# Editing a minibinder against an XRE family regulator

This site poses a problem of mixed chemistry: a binder must cover exposed nonpolar side chains while accommodating many acidic groups, which are costly to bury without partners. The target was an XRE family transcriptional regulator from unclassified Opitutaceae, possibly a single domain of it.

Target sequence: MKKTRNKLSFEKLPTTYEGLVKLHMPRPIRDKVAYDNTVEVLDMLVLPYCAGELNADQDDYAQLLTDLVEAYDKENAPDEPEASGLDALKYLMEEHDMTGSDLARILGVDRSVASRILKGERNLTTAHIKALSAHFGASPATFLD

Starting binder, 63 residues: MSTAEFERWLEENFSPEAQRLIYKLLMRVRRKHPDLSPEEIQETALLRFRYYARRYGRNWELR

The two are predicted to dock like this:
Amino acid sequence: MKKTRNKLSFEKLPTTYEGLVKLHMPRPIRDKVAYDNTVEVLDMLVLPYCAGELNADQDDYAQLLTDLVEAYDKENAPDEPEASGLDALKYLMEEHDMTGSDLARILGVDRSVASRILKGERNLTTAHIKALSAHFGASPATFLD
Amino acid sequence: MSTAEFERWLEENFSPEAQRLIYKLLMRVRRKHPDLSPEEIQETALLRFRYYARRYGRNWELR
């Protein structure tokens, strides 16, 4: 029986740019196989990156791989949603059965402004984000773009 | 949740396809907002993932 666990622990990953290149040489991604291989390596770096644990070489390498993956996604998955702060707002509104009128009240804006925000035609301001954070008990980061 | 706990939780509760999207969102959030704590990044990415999954009706195998 095969038990697939091919992910290297972060502690076993190279700590130099040259070592990372030897593990996986970055190249423009032209097919699904190259994409999957690139993503496999990148995903080993993502959580340490989010935790601020990458050194400068690892950070540079992760940024490069991310750029390559994003270029492929833009060409091959153009309909994938941005998954923005507005998306987080919409999710929380649905979970709390909130209407656009409720949003307008919370933000202290006219209903037309709330409608434009929900349509993506108007950005959330810092004041809006503070109000949403207070209302939902969520970090302001939730709503940032 | 610690990074190790979060990684294990993702592996145990999400399909590979869902994990790929969650990692993409984590990367995107962290790159755009470098000041965020790891917990804020995790919470933000998961909320955005859940909206995406709900809106597009994808069968992301949760445990």

All structures and binding effects here were computed, and none was measured. Each variant was compared with the parent sequence, the best design up to that point. Edited positions belong to the binder, and their contact partners to the target.

## L25K/R50G

Leu25 in helix 2 rested against target Ala83, and Arg50 in helix 3 against target Tyr91. Predicted binding was much weaker. Both contacts nearly vanished, probably because a charged lysine suits a small nonpolar patch poorly and glycine cannot cover a ring.

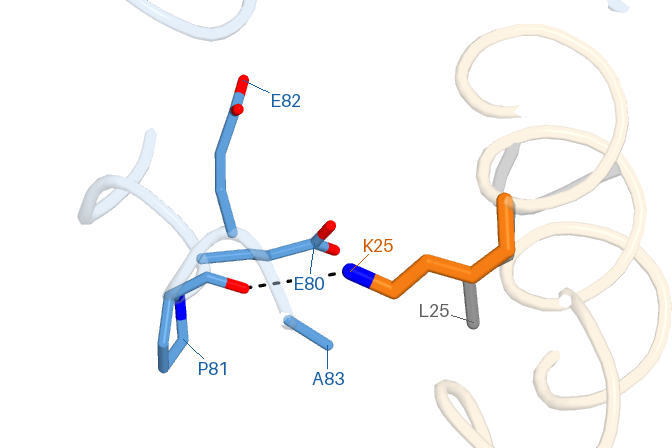
L25K beside target Glu82 and Ala83, with the old side chain gray, the new one orange and target residues blue. Here and below, any dashes link polar atoms that lie close in one sampled model; the description keeps to bonds found in a majority of the models.

## L26M/R54L

Leu26 in helix 2 touched target Val46, while Arg54 in helix 3 lay against target Tyr91 and formed salt bridges with Glu94 and Glu95. The predicted effect was neutral. Met26 shifted to target Leu47 and Cys50, and Leu54 kept only Tyr91. Either the bridges mattered little or methionine offset their loss.

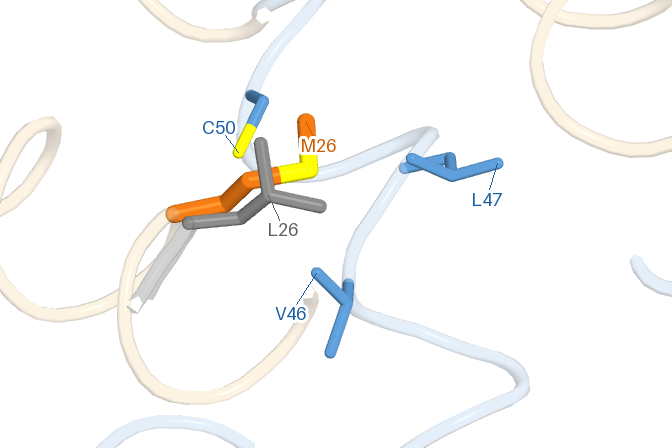
L26M with target Val46, Leu47 and Cys50.

## Y23R/R30K

In helix 2, Tyr23 covered target Asp43, Val46 and Leu47. Arg30 met target Tyr49 and Cys50 and hydrogen-bonded to the Tyr49 backbone. The variant was predicted to bind more tightly and became the parent sequence. Arg23 retained Asp43 and Val46, and Lys30 kept both neighbors without the hydrogen bond. Positive charge near Asp43 plausibly helped, although neither edit was tested alone.

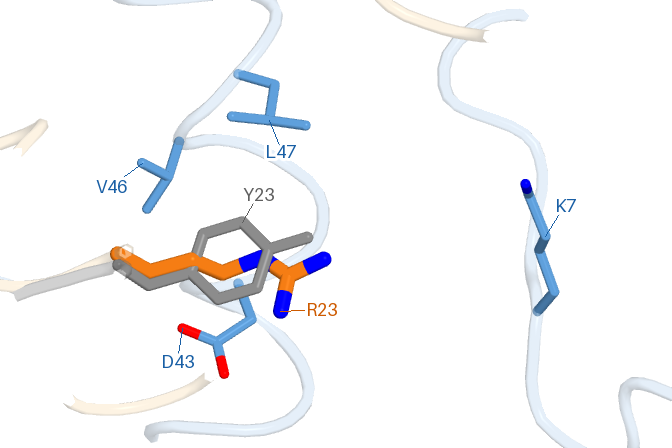
Y23R with target Asp43, Val46 and Leu47.

## L26M/P38G

Leu26 sat against target Val46, and Pro38 in helix 3 against target Ala51. The modelled interaction got stronger, and both edits were carried forward. Met26 reached target Leu47 and Cys50, Gly38 only grazed the surface, and binder Thr44 gained a hydrogen bond to the target Thr142 backbone. Flexible methionine and the removal of a rigid proline may have let the helices settle better.

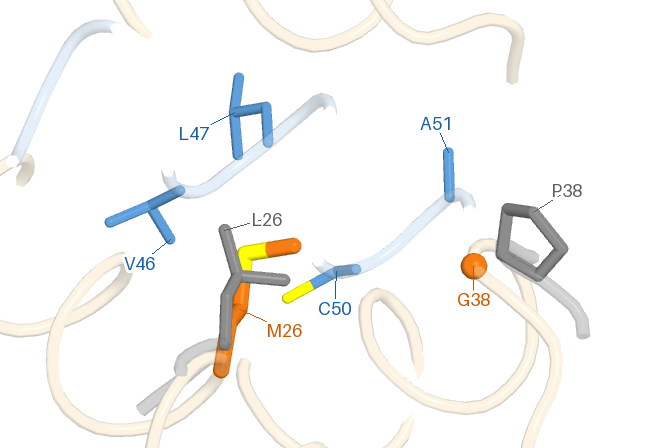
L26M and P38G with target Val46, Leu47, Cys50 and Ala51.

## L47N/Y51L

In helix 3, binder Leu47 contacted target Tyr91 and Leu92, and Tyr51 spanned target Asp87, Lys90 and Tyr91. This variant scored below the parent sequence. Asn47 hydrogen-bonded to target Ser139 and Thr142, while Leu51 moved to Ala88 and Leu92. The new polar bonds may not have repaid the lost nonpolar cover on Tyr91.

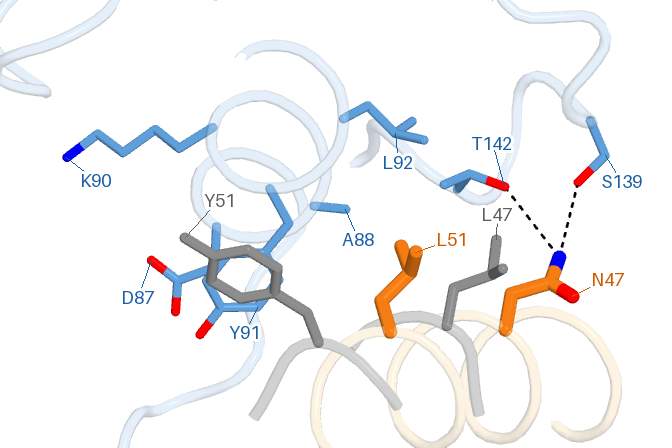
L47N and Y51L with target Tyr91, Leu92, Ser139 and Thr142.

## A18G/Y51I

Ala18 in helix 2 had no stable partner, whereas Tyr51 lay across target Asp87, Lys90 and Tyr91. Predicted binding was essentially unchanged. Gly18 stayed clear of the target, and Ile51 met Ala83, Asp87, Ala88 and Tyr91, suggesting that an aromatic ring was dispensable here.

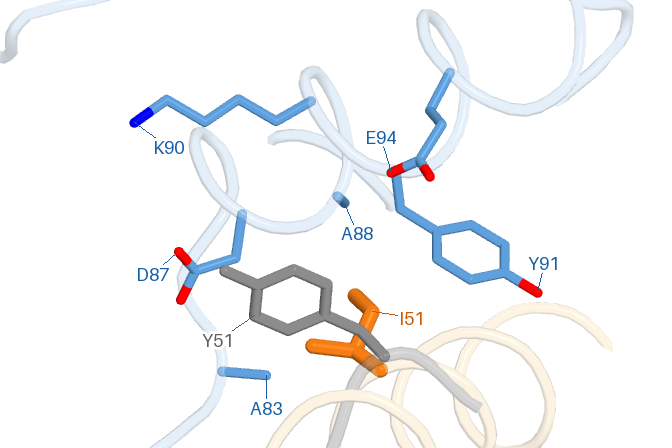
Y51I with target Ala83, Asp87, Ala88 and Tyr91.

## M27L/Y51I

Met27 in helix 2 nestled among target Val46, Tyr49, Ala62 and Thr66, and Tyr51 adjoined target Asp87, Lys90 and Tyr91. The variant scored level with the parent sequence. Leu27 exchanged Ala62 for Leu42, and Ile51 sat as before. Leucine apparently supplied comparable nonpolar bulk.

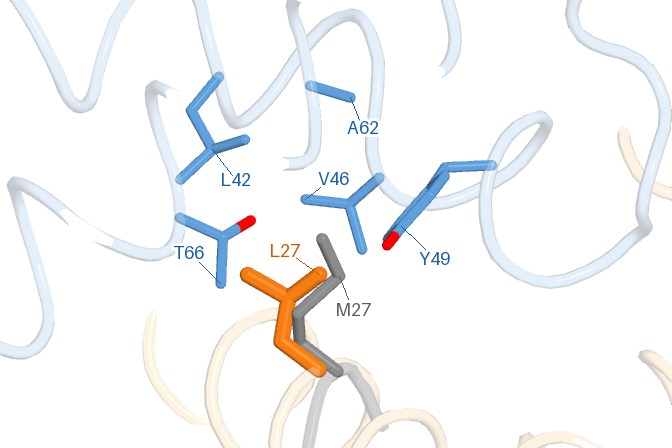
M27L with target Leu42, Val46, Tyr49, Ala62 and Thr66.

## R28Q/Y51I

Arg28 in helix 2 hydrogen-bonded to the target Glu82 backbone, and Tyr51 covered target Asp87, Lys90 and Tyr91. The modelled interaction held steady. Gln28 found no lasting partner, but binder Lys32 gained a salt bridge to Glu82, perhaps compensating. Ile51 repeated its earlier contacts.

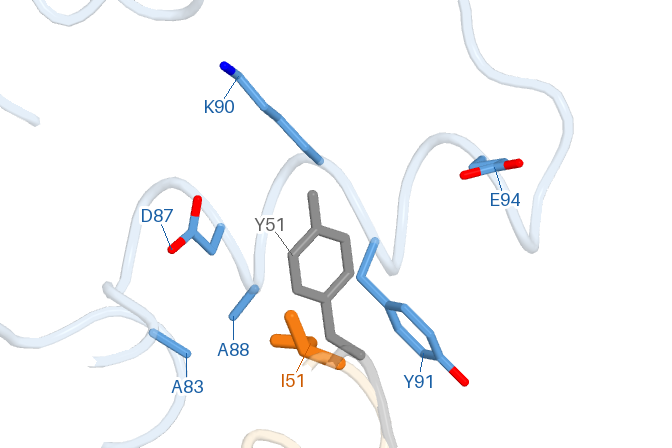
Y51I with target Ala83, Asp87, Ala88 and Tyr91.

## K24S/E40F

Lys24 in helix 2 formed salt bridges with target Asp73 and Glu80. Glu40 in helix 3 hydrogen-bonded to target Ser139 and touched Ala141. The predicted effect was strongly negative. Ser24 lost contact, and Phe40 lay against Ser139 and Ala141 without the hydrogen bond. Leaving two acids unpaired was a likely cost, though Phe40 may have contributed.

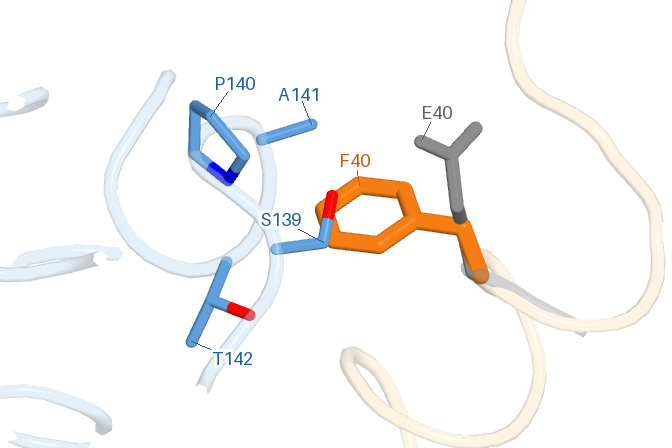
E40F with target Ser139 and Ala141.

## R20P/H33R

Arg20 in helix 2 touched target Val39 and paired with Asp43, while His33 in the following loop met target Leu144. The variant was predicted to bind far more weakly. Pro20 scarcely reached the target, although Arg33 contacted both Leu144 and Asp145. Proline removed a salt bridge and may also have distorted the helix.

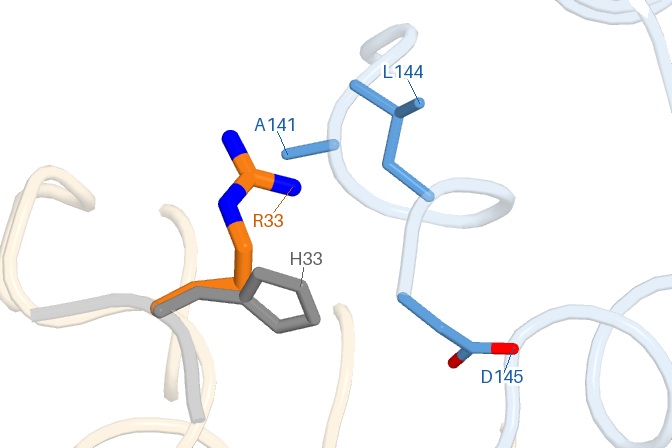
H33R with target Leu144 and Asp145.

## K32A/Y51A

Lys32 in helix 2 hydrogen-bonded to the target Asp145 backbone, and Tyr51 lay along target Asp87, Lys90 and Tyr91. Predicted binding stayed about the same. Ala32 merely brushed Asp145, and Ala51 kept Asp87 and Tyr91. New salt bridges, from binder Arg48 to Asp145 and Arg55 to Asp87, may have compensated.

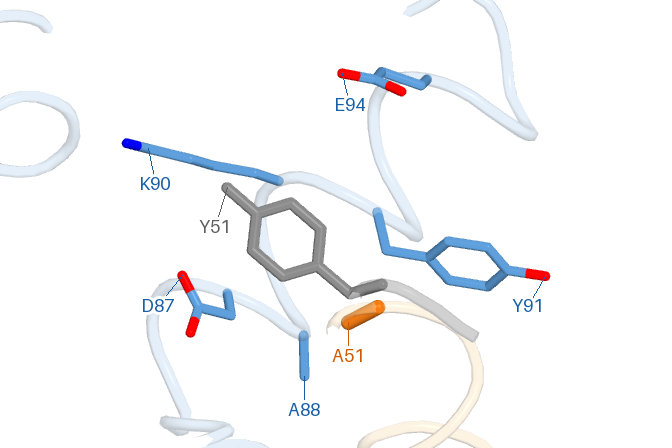
Y51A with target Asp87, Lys90 and Tyr91.

## K30F/R48W

Lys30 rested on target Tyr49 and Cys50. Arg48 in helix 3 touched target Ala83 and Ser84 and hydrogen-bonded to the backbone of Ala141, Thr142 and Leu144. The modelled interaction got weaker. Phe30 kept both neighbors, but Trp48 met only Ala83 and Ala88, probably because its ring cannot reproduce arginine's spread of hydrogen-bond donors.

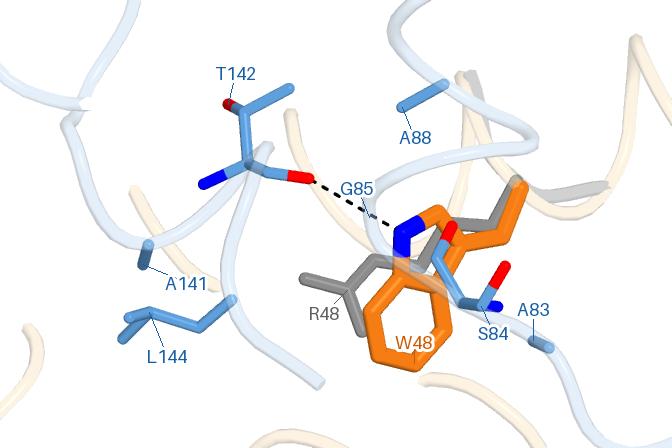
R48W with target Ala83, Ala88, Ala141, Thr142 and Leu144.

## L21R/R48W

Leu21 in helix 2 grazed target Glu80, while Arg48 bonded to the target backbone at Ala141, Thr142 and Leu144. Predicted binding was weaker. Arg21 gained a salt bridge to Glu80, but Trp48 retained only Ala83. A second decline with R48W pointed to the lost backbone bonds as the likely cause.

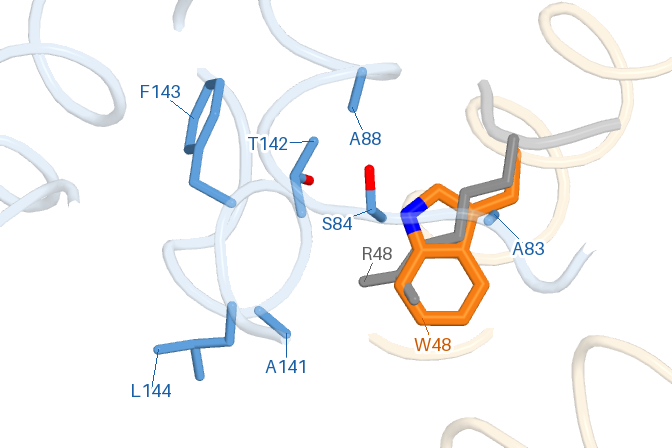
R48W with target Ala83, Ala141, Thr142 and Leu144.

## K30A/Y51N

Lys30 contacted target Tyr49 and Cys50, and Tyr51 target Asp87, Lys90 and Tyr91. The predicted effect was negative. Ala30 kept only Tyr49, and Asn51 only Tyr91. Since position 51 had tolerated alanine, shortening Lys30 seemed the likelier cause, though asparagine's polarity could also have mattered.

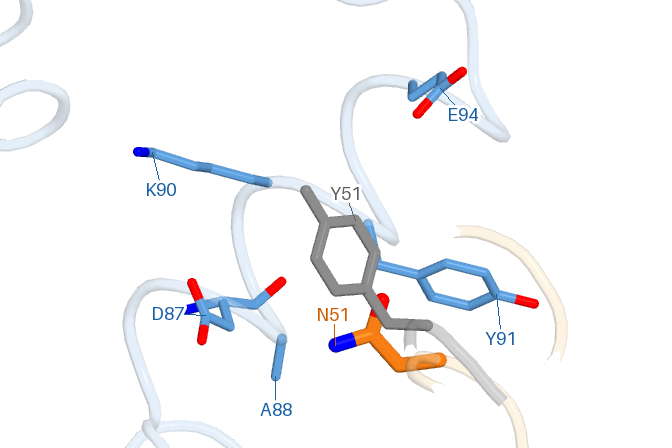
Y51N with target Asp87, Lys90 and Tyr91.

## R20Q/K30W

Arg20 touched target Val39 and bridged to Asp43, and Lys30 lay against target Tyr49 and Cys50. The variant scored far below the parent sequence. Gln20 lost contact, while Trp30 hydrogen-bonded to Tyr49 and traded Cys50 for Ala62. Glutamine suits helices, so the missing charge offered an explanation shared with R20P, although tryptophan's bulk may also have hurt.

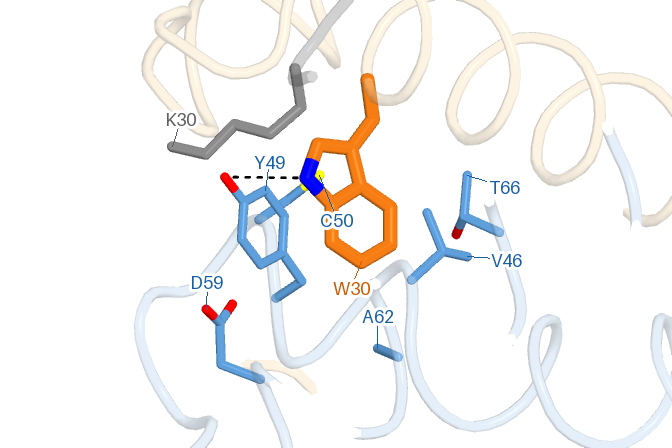
K30W with target Tyr49, Cys50 and Ala62.

## M26F/K30R

Met26 touched target Leu47 and Cys50, next to Lys30 on target Tyr49 and Cys50. Predicted binding was much weaker. Both replacements kept the same partners, so the contacts did little to explain the drop. Two larger side chains may have crowded Cys50.

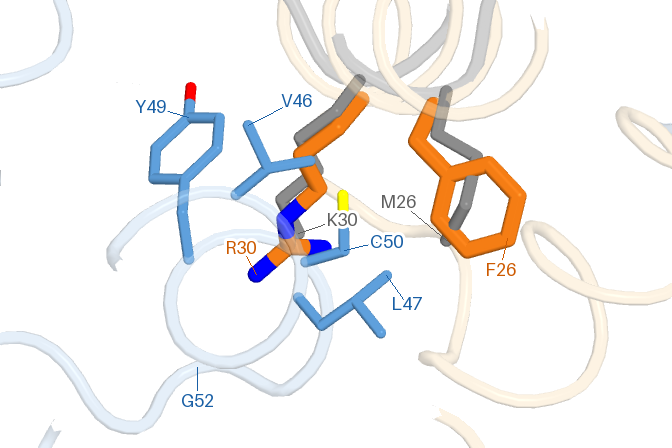
M26F and K30R with target Leu47, Tyr49 and Cys50.

## K30L/H33N

Lys30 adjoined target Tyr49 and Cys50, and His33 leaned on target Leu144. The modelled interaction weakened. Leu30 preserved both contacts, but Asn33 hardly reached Leu144, which binder Leu36 also lost. Reduced cover of this leucine, or the missing charge at position 30, could have been responsible.

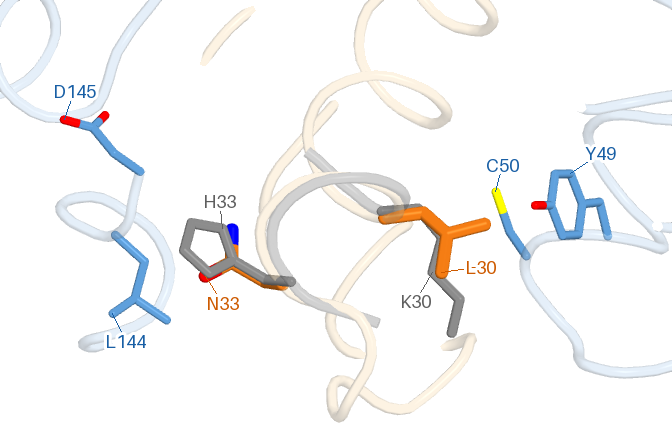
K30L and H33N with target Tyr49, Cys50, Leu144 and Asp145.

## K32Y/Y51G

Lys32 bonded to the target Asp145 backbone, and Tyr51 spanned target Asp87, Lys90 and Tyr91. The predicted effect was negligible. Tyr32 had no steady partner and Gly51 made only glancing contact, again suggesting that neither original side chain was essential.

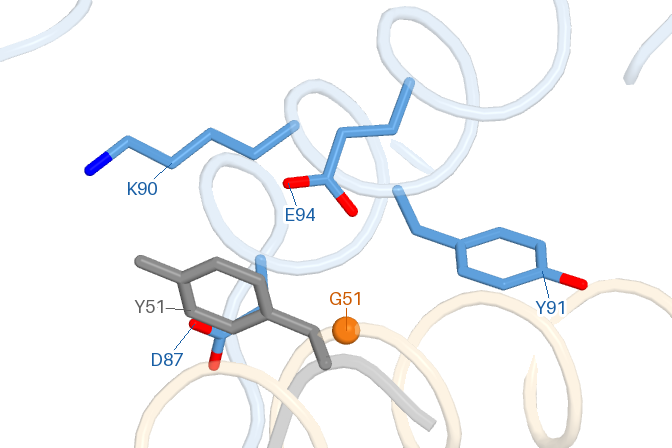
Y51G with target Asp87, Lys90 and Tyr91.

## L25A/K30L

Leu25 met target Ala83, and Lys30 met target Tyr49 and Cys50. This variant was predicted to bind more weakly. Ala25 fell short of the target, while Leu30 kept both neighbors. Uncovering Ala83 may have cost something, but that contact had also disappeared in neutral variants, so losing Lys30 remained a plausible cause.

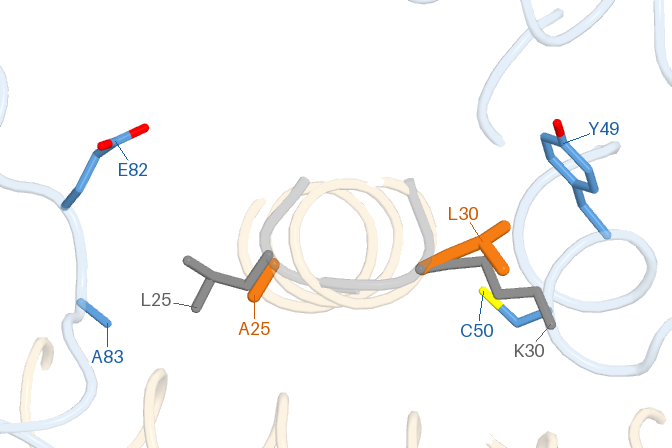
L25A and K30L with target Tyr49, Cys50 and Ala83.

## The final design

The best design carried Y23R/L26M/R30K/P38G. It was predicted to bind more tightly than the starting sequence, and its interface was modelled with confidence.

Final sequence: MSTAEFERWLEENFSPEAQRLIRKLMMRVKRKHPDLSGEEIQETALLRFRYYARRYGRNWELR

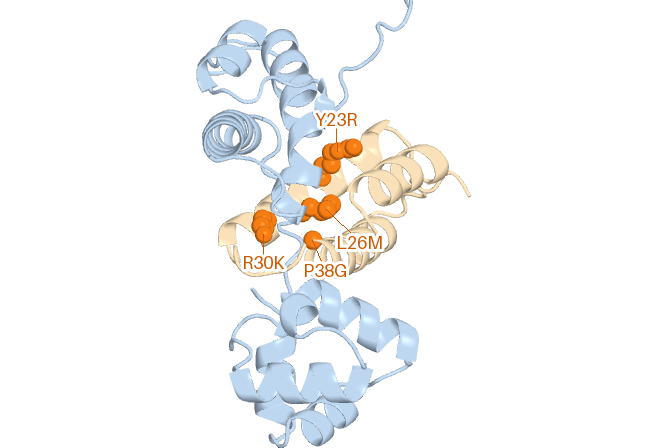
The final complex, with the target pale blue, the binder pale orange and side chains that differ from the start as orange spheres.

## What the predictions favor

Because edits came in pairs, preferences at single positions remain inferences. The predictions favored positive charge along binder helix 2: Arg20 and Arg23 near target Asp43, and Lys24 between Asp73 and Glu80. Binder Arg31, never edited, paired with target Asp67 and Glu70. In helix 3, arginine suited position 48, where the target offers backbone hydrogen-bond acceptors near its C terminus.

The target patch from Val46 to Cys50 favored flexible, moderately sized side chains: methionine at binder position 26, methionine or leucine at 27, and lysine at 30, with glycine nearby at 38. Every variant replacing Lys30 scored lower, even when its contacts survived. Binder Leu25, His33, Glu40, Leu47 and Arg50 also appeared worth keeping, whereas positions 28, 32, 51 and 54 tolerated change.

The predictions argued against removing the charge at binder positions 20 or 24, placing proline within helix 2, putting large aromatic rings at 26, 30 or 48, and trading nonpolar contact at 47 for hydrogen bonds.